The target is a co-chaperone DjlA N-terminal domain-containing protein from Myxococcota.

Target sequence: MQHPSVNDPARHAEIGLCVLLAVADGDISEGEIGALSSRLGSLVGDEVPAIALGAIVESEISKMSALGPDRYVRTLVDRLPRARRQAALRGALVVAFADGLAPEEERMFRDVAIELGIEGPTADTMLDEVRGGVPGPPSV

Starting nanobody, numbered sequentially along the chain: EVQLVESGGGLVQTGDSLRLSCAASGSLRFLISMAWFRQAPGKQRELVARVYSSGRTEYADFAKVRFTISRDTAKQTVYLQMSSLRPEDTAVYYCAVRILINTYWGQGTQVTVSS

A model of the two together, with the target as the first chain:
């Protein structure tokens, strides 16, 4: 399956979803932005050059800051056709939570899923897929 | 736009307790965390305690035993219960709220602990 072009608003919104989920654990640093951009490169392959991907990440961060949270999330929803929302959110989970999922990250994911109109059972399935058969919390 | 109002500061004696409050007005959708920072004269602003939207908390080493952060979600208010206060705790205490990448700051409330 090929990703949309670098100028596609839906592609930018998919990247914005990744940024939004990545900020859920509180801090956003140059190192964390770099790590996010690197993971995005792994996901999109050769369709988007690394330099263009970094610029898109920075552009979405700038929009997030300038518009504020409610308006920014609305622009994400508006740029994502309903048919692409599940795949976009699933991809963002893989990118943003590569090292596991903290409770605040899961909470952000669920809030975003609601904004995208994704039902609870579908969101549960996405979380299960990212966890990849990881056992539940240890009893101790 | 989120606005923050701190209260509860004042002049107290060594060993006293104080409870700081910070009420947020406006929407807290997509809240990451609410936190208390402090800044003593001539020092950099430093984290005291943070509570994440999940309820998870973080404390600076100096605060772990003596201070407790808590949140009333219905009132959009974060509290800092400070016990066993010392002169070293004298500072302006700032409320901070992070929503996505934006941080909103209160004006600060003075806490002065006399010997």
């Amino acid at each position: 399956m090929q990703h949309p072009s670098v100028n596609d608003p839906a592609r930018h919104a998919e990247i914005g979803l990744c940024v939004l989920l990545a900020v859920a654990d509180g801090d956003i640093s140059e190192g964390e932005i770099g790590a996010l951009s690197s993971r995005l490169g792994s996901l999109v392959g050769d369709e988007v050059p690394a330099i263009a991907l970094g610029a898109i990440v920075e552009s979405e961060i700038s929009k997030m800051s300038a518009l504020g949270p409610d308006r920014y999330v609305r622009t994400l929803v508006d740029r994502l056709p309903r048919a692409r929302r599940q795949a976009a959110l699933r991809g963002a989970l893989v990118v943003a939570f590569a090292d596991g999922l903290a409770p605040e990250e899961e909470r952000m994911f669920r809030d975003v899923a609601i904004e995208l109109g994704i039902e609870g059972p579908t969101a549960d399935t996405m979380l299960d897929e990212v966890r990849g058969g990881v056992p539940g919390p240890p009893s101790v | 736009e989120v606005q923050l109002v701190e209260s509860g500061g004042g002049l107290v004696q060594t060993g006293d307790s104080l409870r700081l409050s910070c009420a947020a007005s406006g929407s807290l959708r997509f809240l990451i965390s609410m936190a208390w920072f402090r800044q003593a004269p001539g020092k950099q602003r430093e984290l005291v305690a943070r509570v994440y939207s999940s309820g998870r908390t973080e404390y600076a080493d100096f605060a772990k035993v003596r201070f407790t952060i808590s949140r009333d979600t219905a009132k959009q208010t974060v509290y800092l219960q400070m016990s066993s206060l010392r002169p070293e705790d004298t500072a302006v205490y700032y409320c901070a709220v992070r929503i996505l990448i934006n941080t909103y700051w209160g004006q600060g409330t003075q806490v002065t602990v006399s010997s």

All structures and effects described here come from computational prediction, and none has been measured experimentally.

The first design carries S54L+N102Q. In the starting nanobody, S54 of CDR2 rests against target P103 and E104 and hydrogen-bonds to E104, while N102 of CDR3 hydrogen-bonds to the backbone of target S65. The predicted consequence is weakened binding, and the starting nanobody remains the working design. The variant cannot be placed reliably on the target, so its contacts are unknown. Leucine has no hydroxyl to offer E104, and the longer glutamine may misplace its amide, but this design does not separate the two effects.

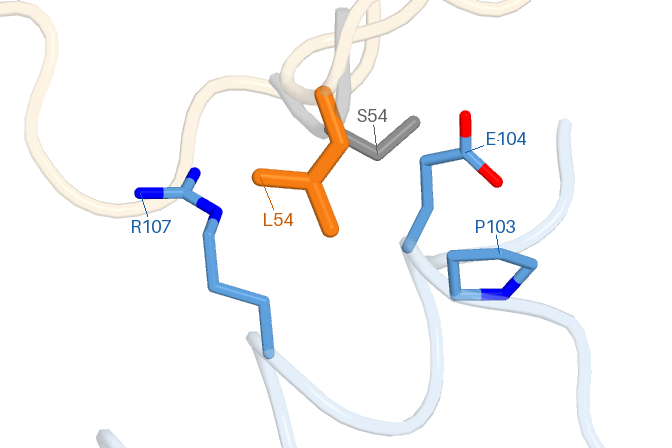
The S54L site with target P103, E104 and R107, showing the old side chain in gray, the new one in orange and target residues in blue. In every panel, a dashed line is a polar contact in that particular model; the text goes by what most predictions agree on, which may be fewer bonds.

S54H changes only the serine that hydrogen-bonds to target E104. Against the working design, its predicted binding is weaker, and the mutation is dropped. No dependable binding geometry emerges. Histidine can also donate a hydrogen bond, so polarity alone appears insufficient. Its ring may be too bulky for the space that serine occupies beside target P103 and E104.

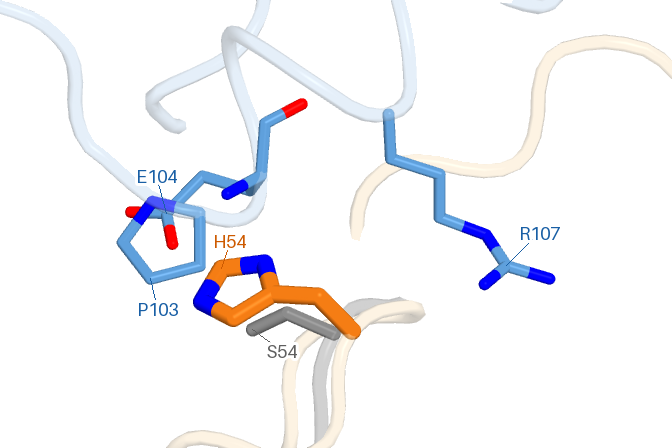
S54H, overlaid on the earlier design's pose, with target P103, E104 and R107.

F30P+R56L alters both CDR1 and CDR2. Binder F30 lies across target P69, V73, M108, D111 and E115, and binder R56 forms a salt bridge with target E104. Computationally, the double mutant binds far less favorably than the working design, and it is not kept. Its position on the target is uncertain. Proline offers much less surface than a phenyl ring and constrains the backbone, while leucine cannot pair with a carboxylate. Either change, or both, could account for the loss.

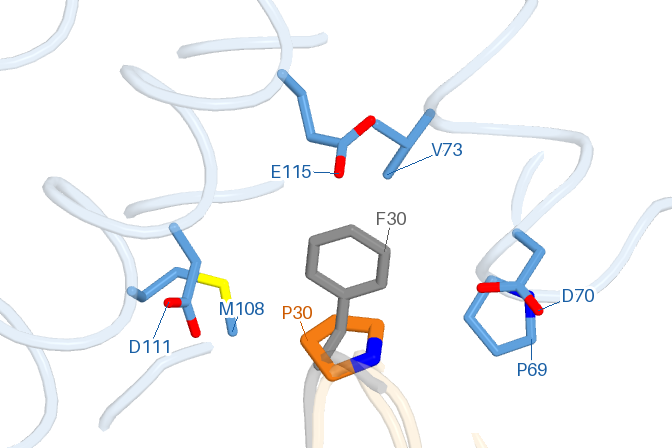
F30P, overlaid on the earlier design's pose, with target P69, D70, V73, M108, D111 and E115.

L100F+I101G changes neighboring residues in CDR3. L100 contacts target M64, P69 and M108, and I101 contacts target V23, I61, M64 and S65. Predicted binding after these mutations is greatly reduced, so both are discarded. The complex is too uncertain for new contacts to be assigned. The original aliphatic pair suits this largely nonpolar surface. Phenylalanine may crowd it, and glycine removes a side chain while loosening the loop, although their individual contributions are unresolved.

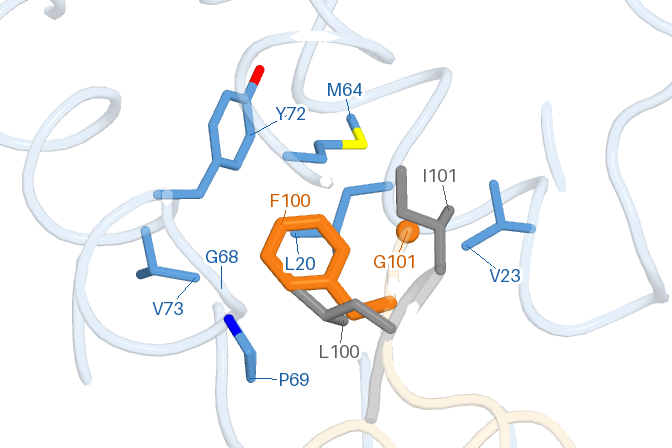
L100F+I101G with target L20, V23, M64, G68, P69, Y72 and V73.

R29G replaces a CDR1 arginine that forms salt bridges with target D70 and E115. The modelled consequence is weakened binding, and the arginine stays. The prediction does not settle on a bound arrangement. Glycine cannot pair with either acidic residue, which suggests that a positive charge is useful here, though added flexibility in CDR1 could also contribute.

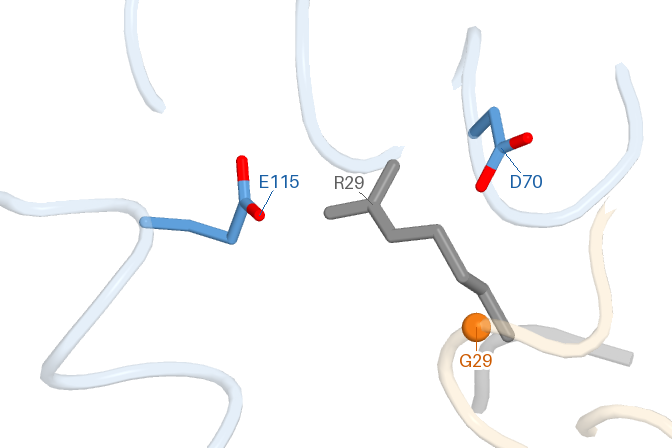
R29G with target D70 and E115.

I99M substitutes a CDR3 isoleucine that leans on target P69. Relative to the working design, binding is predicted to be much weaker, and the mutation is rejected. No trustworthy pose is available, and the modest original contact does not explain so large an effect. Since methionine is also hydrophobic, shape may be what matters: a compact, β-branched side chain could help hold CDR3 in its binding conformation.

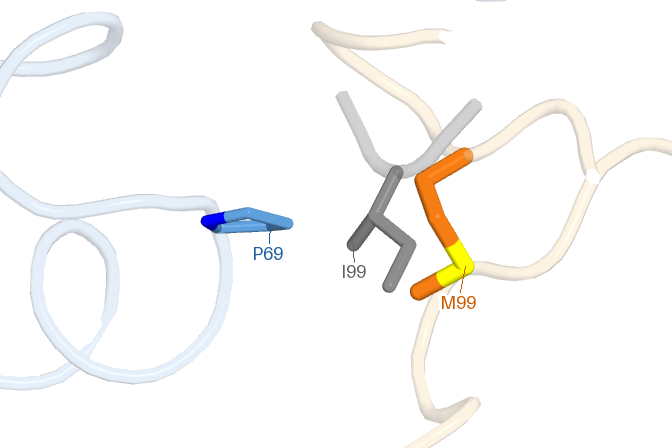
I99M with target P69.

F30L puts an aliphatic side chain in place of the ring that spans target P69, V73, M108, D111 and E115. In the computation, this binder compares unfavorably with the working design, and F30 is retained. Where the variant sits on the target is unclear. Leucine preserves hydrophobicity but is smaller and not flat, so the site probably needs the breadth of an aromatic ring, a reading also consistent with the earlier design containing F30P.

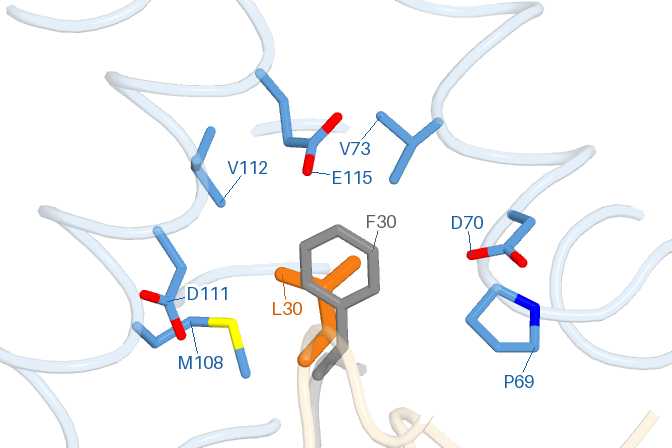
F30L with target P69, D70, V73, M108, D111, V112 and E115.

I32V removes a methyl group from a CDR1 residue that touches target A24. Binding after this mutation is predicted to improve, and the variant becomes the working design. V32 still touches A24, and the backbone of binder S53 gains a hydrogen bond to target R107. The smaller side chain may let the nanobody settle slightly differently against the target, bringing CDR2 within reach of R107 while preserving the nonpolar contact.

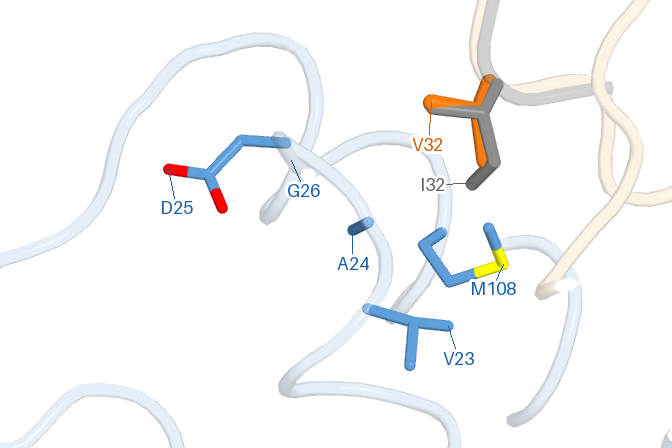
I32V with target V23, A24, D25, G26 and M108.

I101L+N102T is introduced on the I32V background. Binder I101 contacts target V23, I61, M64 and S65, and binder N102 hydrogen-bonds to the S65 backbone. The predicted consequence is strengthened binding, and both mutations join the working design. L101 keeps V23, I61 and M64 but no longer reaches S65, while T102 gives up the hydrogen bond and rests on target P69. In CDR1, R29 now touches target D111, and F30 gains a contact with target L20 and a backbone hydrogen bond to D111. The reshaped CDR3 may allow CDR1 to seat more closely, but neither mutation can be credited alone. The hydrogen bond to S65 appears dispensable in this setting.

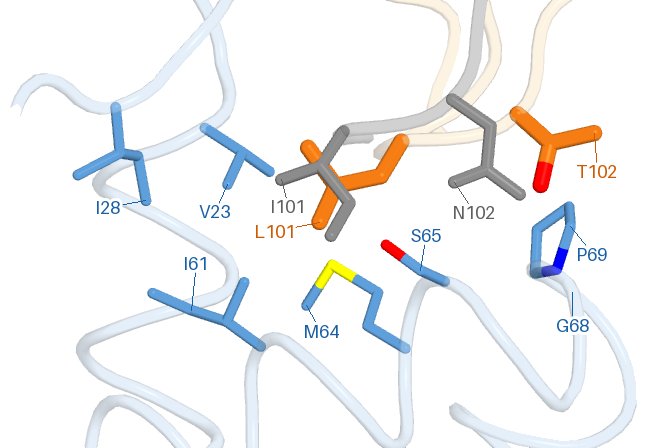
I101L+N102T with target V23, I28, I61, M64, S65, G68 and P69.

S54F+I99M changes the serine beside target P103 and E104 together with the isoleucine on target P69. Compared with the working design, its computed binding is much weaker, and neither mutation is carried forward. The model finds no convincing placement. I99M alone was already very unfavorable on the starting background, so the effect of S54F cannot be isolated, although a large ring with no hydrogen-bond donor seems ill suited to E104.

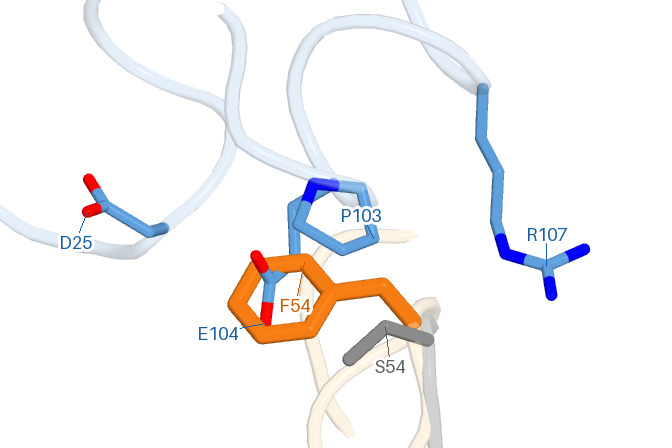
S54F, overlaid on the earlier design's pose, with target D25, P103, E104 and R107.

I99P places a proline in CDR3 where isoleucine meets target P69. Computationally, this variant binds far less favorably than the working design, which keeps I99. Binder P99 still touches target P69, and the changes appear elsewhere. Binder R29 regains a salt bridge with target D70, and binder R98 regains a hydrogen bond to the backbone of target G26. However, R29 loses its packing against target D111 and E115, and binder F30 loses target L20. Proline probably alters the CDR3 backbone and shifts how CDR1 meets the target. Together with I99M, this suggests that position 99 has a structural role beyond touching P69.

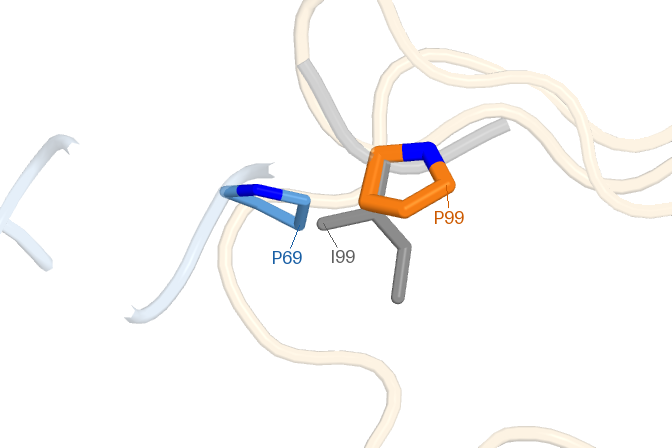
I99P with target P69.

S54L is next made on its own, replacing the serine that still contacts target P103 and hydrogen-bonds to E104. Binding after the mutation is predicted to fall sharply, and the working design is unchanged. The bound orientation is poorly defined. On this background, the leucine is enough to cause the loss without N102Q. It probably both crowds the site and leaves the E104 carboxylate next to a nonpolar group, in line with the results for histidine and phenylalanine.

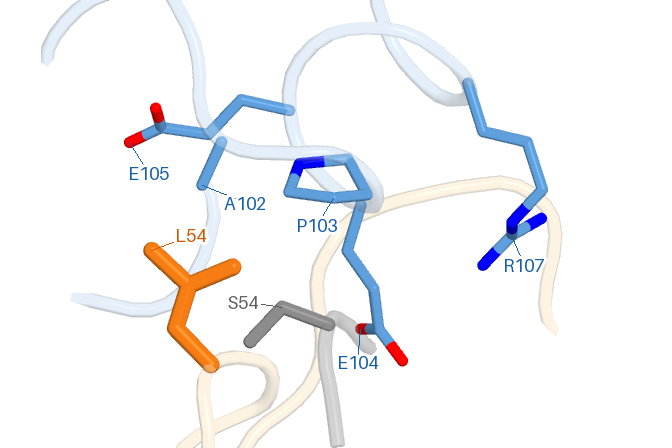
S54L with target A102, P103, E104, E105 and R107.

Y52D replaces a CDR2 tyrosine that lies against target D25 and E104. The computed consequence is greatly weakened binding, so the tyrosine is kept. No contacts can be read with confidence for the variant. Aspartate removes the aromatic surface and brings a negative charge close to acidic target residues, so lost packing and electrostatic repulsion are both plausible causes.

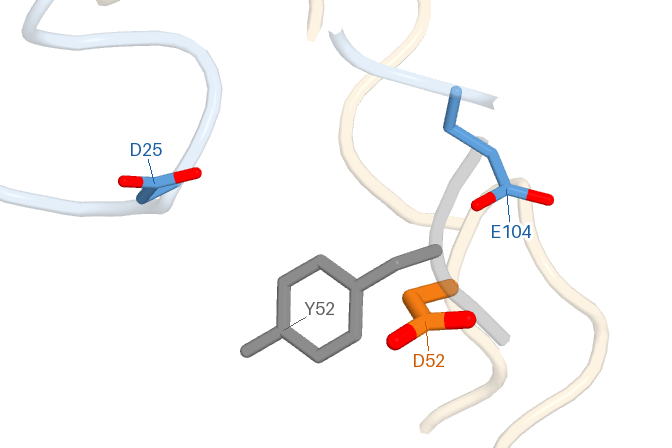
Y52D with target D25 and E104.

S54K+L101I exchanges the serine at target P103 and E104 for lysine, and restores isoleucine where binder L101 contacts target V23, I61 and M64. Against the working design, predicted binding is much weaker, and the pair is set aside. The variant has no well-supported pose. Lysine could in principle pair with E104, but like every other replacement tried at position 54 it is larger than serine. Because I101 was compatible with a bound pose in earlier designs, the lysine is the likelier cause, though the reversion may contribute.

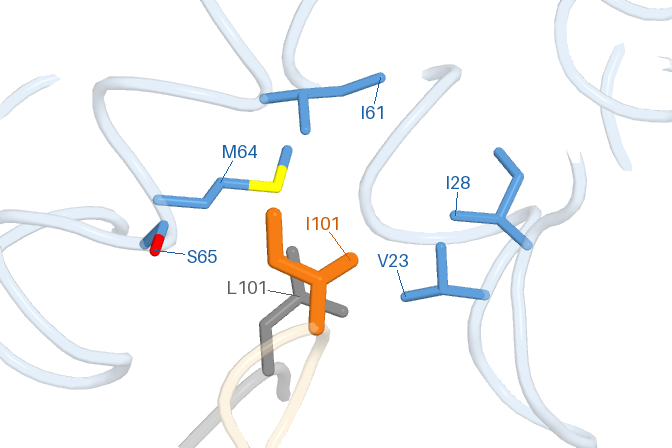
L101I with target V23, I28, I61, M64 and S65.

S33G+R98K combines mutations in CDR1 and CDR3. Binder S33 has no persistent contact with the target, whereas binder R98 touches target G26 and forms a salt bridge with D27. Computationally, this binder compares favorably with the working design and replaces it. G33 likewise makes no lasting contact, and K98 keeps the salt bridge to D27 while leaving G26. The contacts do not explain the gain. Lysine may fit this acidic loop more easily, or glycine may relax CDR1, and the two were not tested separately.

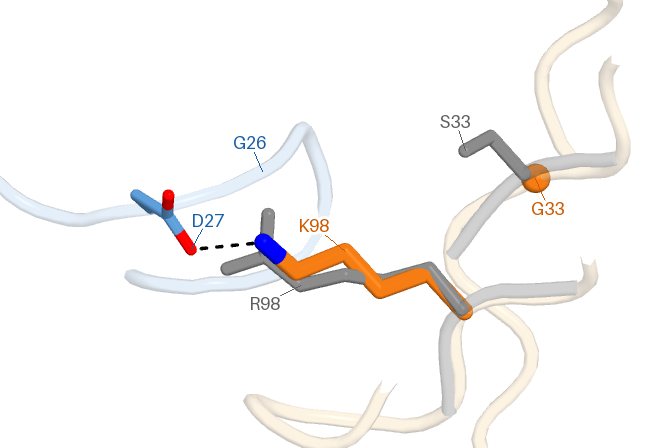
S33G+R98K with target G26 and D27.

The best design overall carries I32V+S33G+R98K+I101L+N102T. It has a confidently modelled interface and is predicted to bind far better than the starting nanobody.

Final sequence: EVQLVESGGGLVQTGDSLRLSCAASGSLRFLVGMAWFRQAPGKQRELVARVYSSGRTEYADFAKVRFTISRDTAKQTVYLQMSSLRPEDTAVYYCAVKILLTTYWGQGTQVTVSS

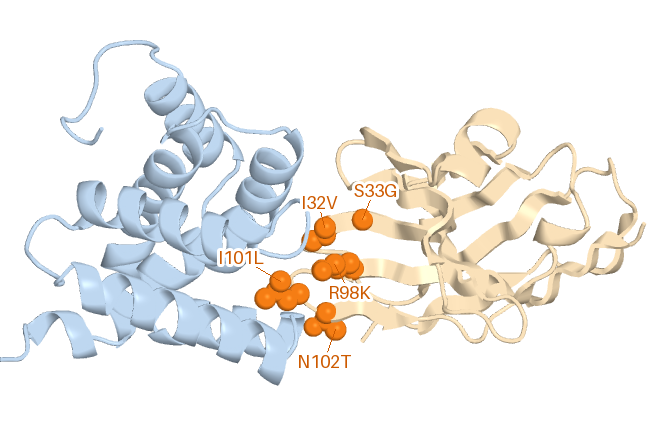
The final complex, with the target in pale blue, the nanobody in pale orange and side chains that differ from the start as orange spheres.

For this target, the predictions favor a binder that covers a nonpolar helical surface and meets the surrounding acidic residues with positive or hydrogen-bonding groups. The nonpolar contacts rest on an aromatic ring at binder position 30, against target L20, V73, M108 and V112, and on aliphatic CDR3 side chains: L100 on target L20, M64, P69 and M108, and L101 on target V23 and M64. Isoleucine is preferred at binder position 99, with T102 joining it on target P69, and a small valine at position 32 suits target A24 and D25. Around this core, binder R29 pairs with target E115, R56 with target E104 and K98 with target D27. In CDR2, the favored arrangement keeps Y52 against target D25 and E104, a small hydrogen-bonding serine at position 54, and the S53 backbone within reach of target R107.

The predictions argue against larger residues at binder position 54, a negative charge at 52, loss of the ring at 30 or the arginine at 29, and methionine or proline at 99. F30P+R56L and L100F+I101G are also disfavored as pairs. Binder E1 remains close to the like-charged target D70, a possible repulsion that no design tested.